# Mutating an antibody Fv against mdt-20

The starting design is an antibody Fv with no well-defined position on its target, Mediator of RNA polymerase II transcription subunit 20 (mdt-20) from Caenorhabditis briggsae. All structures here are computed models, and all binding outcomes are predictions drawn from them.

Target: MGVSWVFEAEQTAKSVERILEGIGAELMGQFQVDVIPYNPATPSTDYATNIVMHHSKCPQSTFSICPKTDFRVSPKAVCDRGFDLILGKLAGGLVIDNAGKIEINGNEYNIHSDWTVRVGTATQGTTVKGVVVEVEYDPTVIIVQCREMMAEFIKQVFNKYHETQPEIFKITEKPERYSTLDTMWQYLQIAAKLRKKT

Starting design: VH: EVQLVQSGAEVKKPGATVKISCKVSGYTFTDYYMHWVQQAPGKGLEWMGWVDPEDGETDVAEKFQGRVTITADTSTDTAYMELSSLRSEDTAVYYCATDLYYWGSYFDYWGQGTTVTVSS VL: DIQMTQSPSSLSASVGDRVTITCKASQSISSYVDWYQQKPGKAPKLLIYAASSLQSGVPSRFSGSGSGTDFTFTISSLQPEDIATYYCQQSYSTPYTFGGGTKVEIK

Predicted structure:
Amino acid sequence: MGVSWVFEAEQTAKSVERILEGIGAELMGQFQVDVIPYNPATPSTDYATNIVMHHSKCPQSTFSICPKTDFRVSPKAVCDRGFDLILGKLAGGLVIDNAGKIEINGNEYNIHSDWTVRVGTATQGTTVKGVVVEVEYDPTVIIVQCREMMAEFIKQVFNKYHETQPEIFKITEKPERYSTLDTMWQYLQIAAKLRKKT
Amino acid sequence: EVQLVQSGAEVKKPGATVKISCKVSGYTFTDYYMHWVQQAPGKGLEWMGWVDPEDGETDVAEKFQGRVTITADTSTDTAYMELSSLRSEDTAVYYCATDLYYWGSYFDYWGQGTTVTVSS
Amino acid sequence: DIQMTQSPSSLSASVGDRVTITCKASQSISSYVDWYQQKPGKAPKLLIYAASSLQSGVPSRFSGSGSGTDFTFTISSLQPEDIATYYCQQSYSTPYTFGGGTKVEIK
């Protein structure tokens, strides 16, 4: 997996897909991301929401983040696919919030083999909350090697969104190796904001 | 112990402005949204809006848009609700309430309420 | 806006009685219904969240159920300290809206 830049689009999913088709992007299939909150059985200052996430491109993995304001201090883990079943059986600790779940479903495109673009519609239940776009540059896991090129790609393709870099791109003092958890952090932040919009 | 302490009762004339404070202790102020709720005398509860103290982003119910400003001051851990162009029907108790779920919007902690009376 | 229709508006019951309060949402809101107790001169107190989850420190005689549009709040055995007004609230989407309230009194 390469470095990803995830953002909310103002256009419809169909409009974004037409832009991609117009530049010769090849449809590769469908993708899904889900964002599933597990809440403390009792709210308190000592407990935090545990957000469990899946990305269809990582079918063997379950991602768990207890979000704080800063990625670096947020507890996080990559777990096996069975982790969800274990959480569902823990009595008295965490309660699944199915109604707060955000699902992002859409299509994946490839451009010149190096670029993967995922365009999805975010929903809560049956309510559409927004459109999410993930731009992945496949050849590297080093942010500083590609972030300027990714901004230029987004500018050329969408003529928008390139001016606001993901928070994770600004944390350059951490080890520079990008991981799938960095992508999932971006999805988490967007989903949290979309969840609270009308 | 989580505490939300609101400013005291206010008496105002129609057309005036009121600004109510809600000072927070017992949790990290910037981690959670702060909400405001109106309760007119003998009536039910009505949600007014929220502020995200981390970045100042806010949402205000359409009924109150144009008259309500909701803000947060992270240096004092205090949220504010300012209601302008006061009318007699704005006579109510005003509550601040926390949403201590990162993902949820239910109110598990409330301020004590601030009574605002609008009379000529 | 999602309207929450709460009934009854008031009721009177004896100590030990089972009390049932209902809320109906104007559209499906899944399980995003919360129940509050408010005593005169006091702020509301959260009792039930997510339709059926009991808030910490709340006695087990309080319960909630429902999903979609129809929600029920129950006090299995009414106690003298349960005299209050009870509100449902939808927290599915903004603006978050409350039911009209149910005033519970002891005979």

Numbering is sequential along each chain and follows no antibody scheme. Binder residues carry VH or VL; residues without a chain label belong to the target.

## Trial 1: VH H35->N and VL T94->E

Predicted stability is essentially unchanged by VH H35->N in CDR-H1 and VL T94->E in CDR-L3. The Fv still has no reliable placement, so the starting design remains the running best.

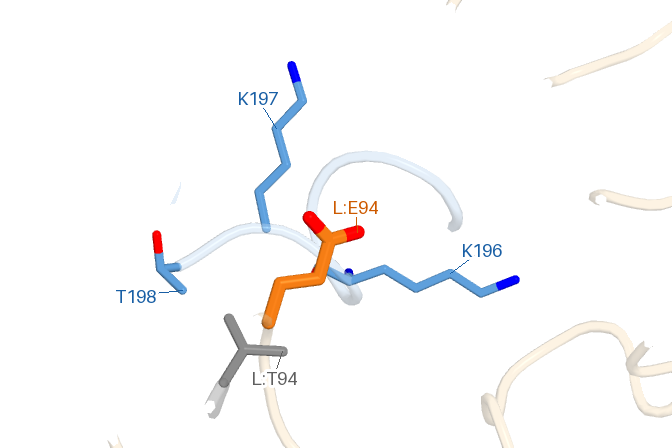
VL T94->E with target K196, K197 and T198, showing the old side chain in gray, the new in orange and the target residues in blue. Dashes in these pictures mark polar contacts in a single prediction; the text follows the consensus of the predictions, so the two can differ.

## Trial 2: VH G104->S, VH S105->D and VL S30->R

These mutations in CDR-H3 and CDR-L1 leave predicted stability just as poor. Neither design settles on the target well enough to compare contacts, and nothing is kept.

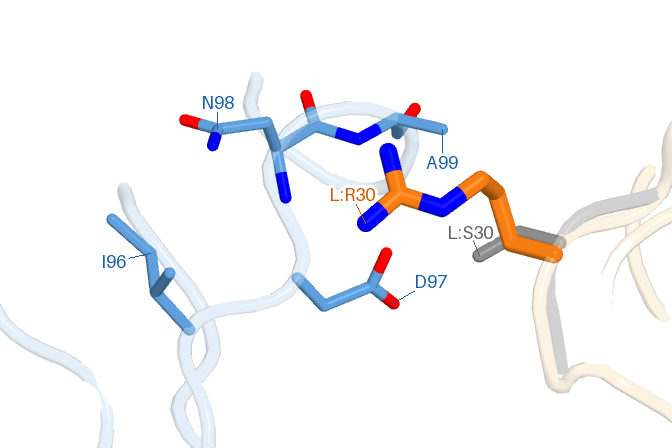
VL S30->R with target I96, D97, N98 and A99, the old binder overlaid on the new pose.

## Trial 3: VH T98->R

VH T98->R is predicted to stabilize the complex greatly, giving a new running best. The Fv now adopts a defined pose, yet the arginine, at the base of CDR-H3, makes no lasting target contact. It may act indirectly by shaping the loop.

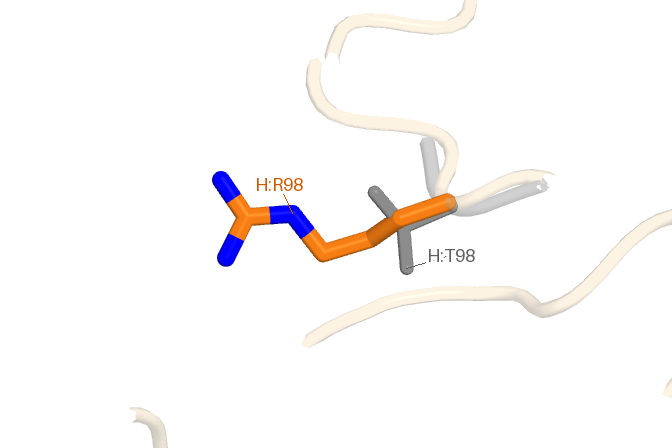
VH T98->R, the old binder overlaid on the new pose.

## Trial 4: VH H35->N, VH R98->T and VH L100->E

This combination is predicted to destabilize the complex severely and is discarded. None of the replaced residues held a steady target contact, but the defined pose disappears. Losing VH R98 is a plausible cause, given trial 3, although the other mutations may contribute.

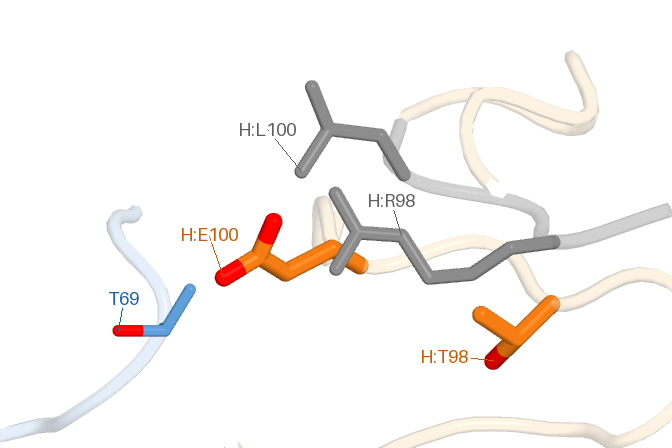
VH L100->E and VH R98->T with target T69.

## Trial 5: VH D59->N, VH W103->E, VH S105->D and VL Y92->L

A slight destabilization is predicted for these four, so the running best stands. In CDR-H3, VH W103 nestled against a largely nonpolar patch including V35, P37, I51 and L188. Glutamate, poorly suited to that surface, only grazes A48, T49 and K68.

VH N59 loses a hydrogen bond to the T198 backbone, and VL L92 keeps only the packing against A99. Meanwhile, VH D105 gains salt bridges to R195 and K196, which may offset some of the losses.

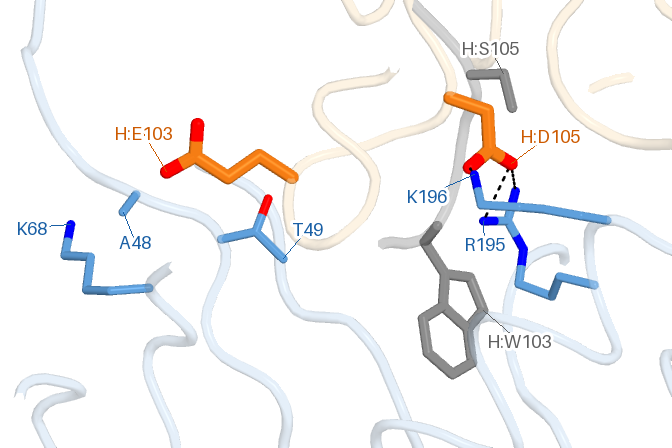
VH W103->E and VH S105->D with target A48, T49, K68, R195 and K196, the old binder overlaid on the new pose.

## Trial 6: VL S30->V, VL Y32->H and VL T94->W

Together these are predicted to destabilize the complex sharply, and they are dropped. VL S30 and VL Y32 both hydrogen-bonded to D97, while VL T94 held the target's tail, K196 to T198. The mutant has no dependable pose. Valine's side chain cannot hydrogen-bond and tryptophan may crowd the tail, but their effects cannot be separated here.

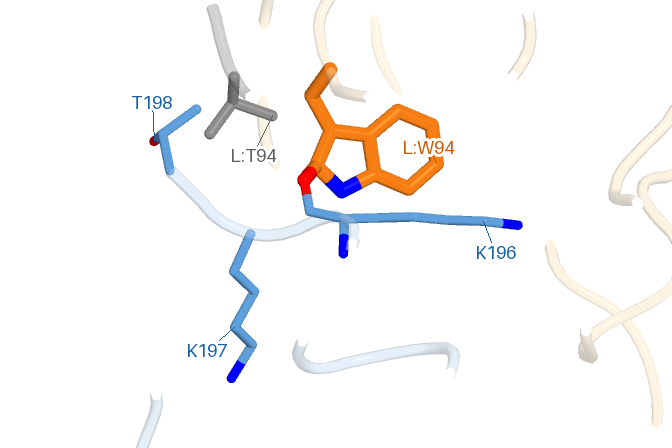
VL T94->W with target K196, K197 and T198.

## Trial 7: VH H35->N, VH Y102->F and VL A50->D

The complex is predicted to be slightly less stable with this trio, which is not kept. Lacking a hydroxyl, VH F102 loses the hydrogen bond to the K68 backbone, though it still rests against P67. The other two positions stay off the target. Elsewhere, VH W50 loses packing against K193 and K197, and VH W103 its hydrogen bond to G100.

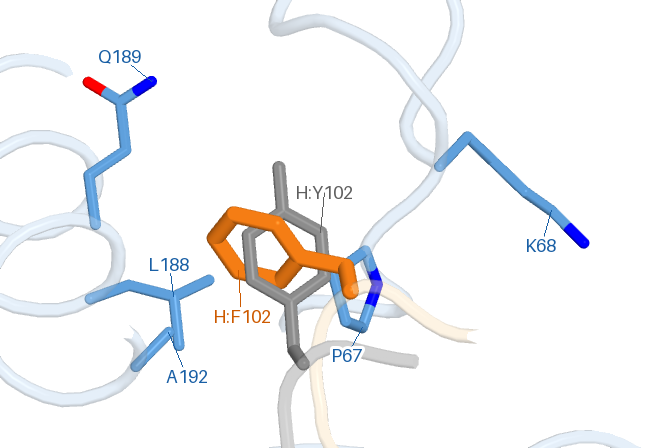
VH Y102->F with target P67, K68, L188, Q189 and A192.

## Trial 8: VH H35->N, VH R98->T and VL S91->D

This set is predicted to destabilize the complex heavily and is rejected. VL S91 only brushed R195, so it had little contact to lose. As in trial 4, the pose vanishes in a variant lacking VH R98, consistent with a structural role for arginine.

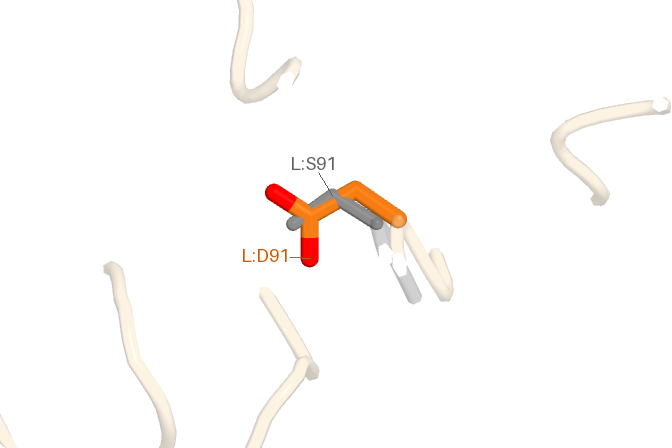
Close-up of VL S91->D.

## Trial 9: VH E54->R, VH G104->H, VH S105->D and VL S93->D

These four are predicted to stabilize the complex and enter the running best. VH D105 replaces serine's hydrogen bond to K196 with salt bridges to R195 and K196. VL D93 pairs with K129, where serine had no steady partner, and VH H104 skims N39 and T49.

In CDR-H2, VH R54 gives up a salt bridge to K170 and sits near the like-charged K193. The new acidic side chains plausibly outweigh that cost on this basic surface.

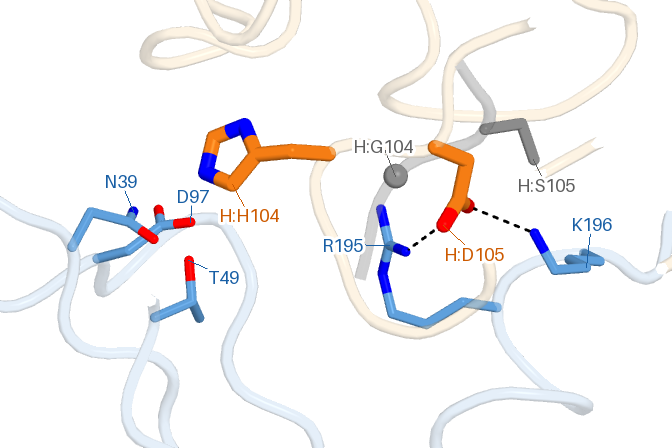
VH G104->H and VH S105->D with target N39, T49, D97, R195 and K196.

## Trial 10: VH H35->N, VH V60->Y, VH L100->R, VH Y101->T and VH H104->S

Stabilization is predicted for this group, and all five are carried forward. Their own contacts explain little: framework residue VH Y60 lightly meets T198, VH R100 and VH S104 graze K196 and T49 respectively, and the other two make no steady contact.

Elsewhere, VH E57, VH D59 and VL T94 gain contacts with K197, while VH Y102 loses its hydrogen bond to K68. The Fv may be settling closer to the target's tail.

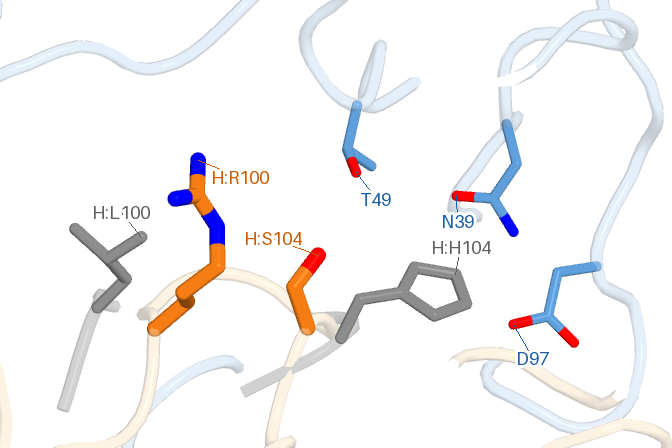
VH H104->S and VH L100->R with target N39, T49 and D97.

## Trial 11: VH D31->Y

VH D31->Y in CDR-H1 is predicted to be roughly neutral and is not adopted. Aspartate scarcely reached T69, whereas tyrosine lies against K68 and T69 and hydrogen-bonds to the P67 and K68 backbones. Losses elsewhere, including VH E57 packing against K197, may cancel the gain.

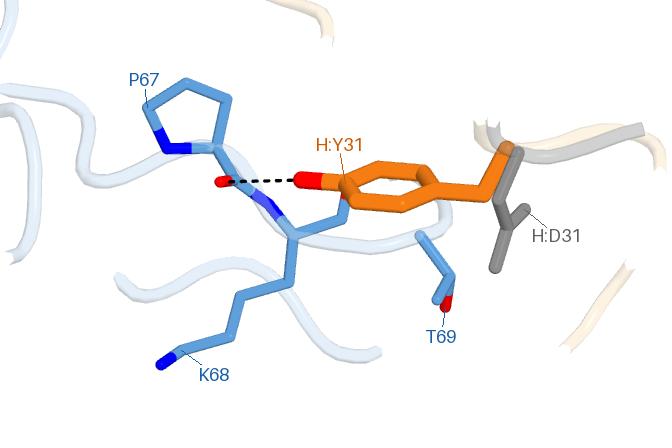
VH D31->Y with target P67, K68 and T69.

## Trial 12: VH T101->P and VL Y92->W

Predicted stability hardly moves with this pair, leaving the running best in place. VL W92 preserves packing against A99 and Q124 but loses the hydrogen bonds to both, and VH P101 just reaches A192. Aromatic packing may be the main need at VL position 92.

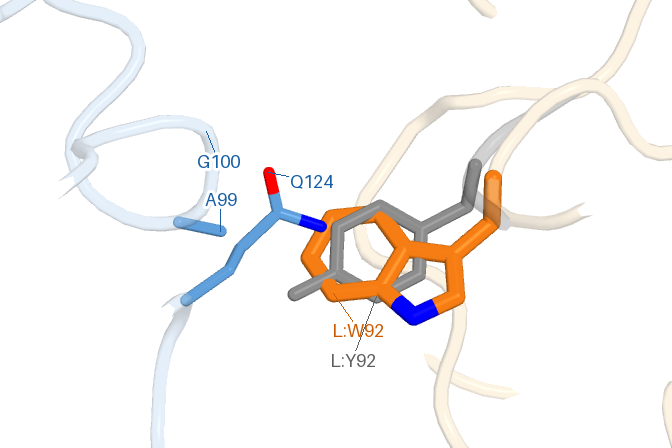
VL Y92->W with target A99, G100 and Q124.

## Trial 13: VH T101->P and VH S104->N

These CDR-H3 mutations are predicted neither to stabilize nor to destabilize the complex appreciably, and are set aside. Unlike serine, VH N104 hydrogen-bonds to N39 and Y47. However, VH Y33 loses packing against K193 and VH W103 against L188, suggesting an even trade.

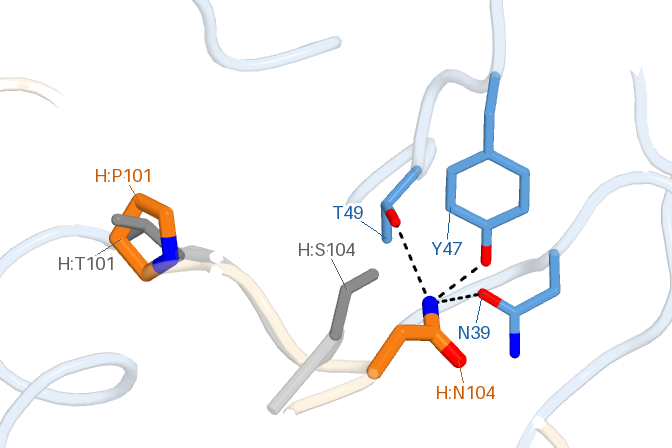
VH S104->N and VH T101->P with target N39, Y47 and T49.

## Trial 14: VH T101->Y, VL V33->L and VL D34->N

With these three, the complex is predicted to be about as stable as before, so the running best holds. VH Y101 adds packing against A192, while both CDR-L1 positions remain off the target. VL Y92 loses its hydrogen bond to A99 and VL T94 its packing against K196, perhaps balancing the gain.

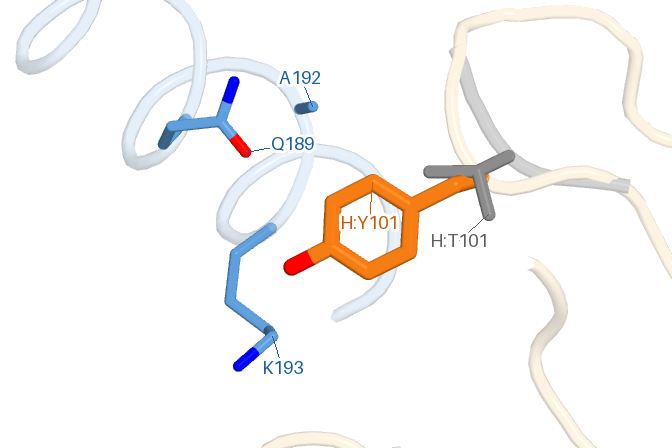
VH T101->Y with target Q189, A192 and K193.

## The overall best design

The design from trial 10, which also carries mutations from trials 3 and 9, is the overall best. It has a well-defined modeled interface and is predicted to form a far more stable complex than the start.

Final design: VH: EVQLVQSGAEVKKPGATVKISCKVSGYTFTDYYMNWVQQAPGKGLEWMGWVDPRDGETDYAEKFQGRVTITADTSTDTAYMELSSLRSEDTAVYYCARDRTYWSDYFDYWGQGTTVTVSS VL: DIQMTQSPSSLSASVGDRVTITCKASQSISSYVDWYQQKPGKAPKLLIYAASSLQSGVPSRFSGSGSGTDFTFTISSLQPEDIATYYCQQSYDTPYTFGGGTKVEIK

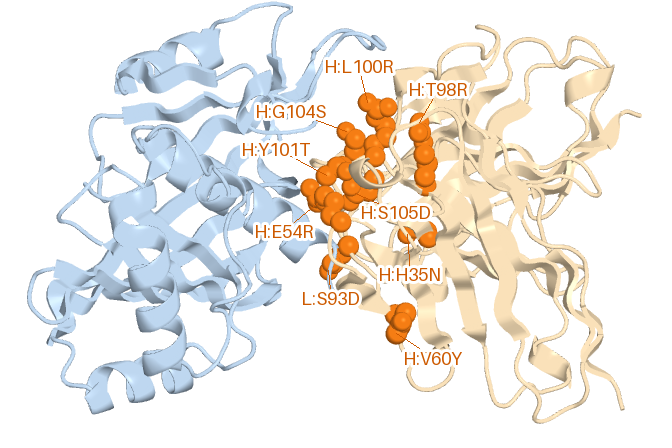
The whole final complex, with the target pale blue, the binder pale orange and side chains that differ from the start as orange spheres.

## What this target wants

The predictions favor acidic side chains around the target's basic C-terminal stretch. VH D52, VH D55 and VH E57 surround K193, VH D99 pairs with K196, and VH D105 bridges R195 and K196. VL D93 adds a separate salt bridge to K129.

They also favor aromatics: VH W103 on the nonpolar patch, VH Y102 against P67, Q189 and A192, and VH Y33 and VH W50 along K193 and K196. VL Y32 meets D97, and VL Y92 covers A99 and Q124. Small hydrogen-bonding side chains, VH D59 and VL T94, hold the tail. Behind the interface, VH R98 is the only residue shown to improve the prediction on its own.

The changes to avoid, each tested only in combination, are removing that arginine, making VH position 103 acidic, and pairing bulk at VL position 94 with replacement of the residues that bond to D97. Extra contacts at the rim bring no clear predicted benefit when established ones are lost in exchange.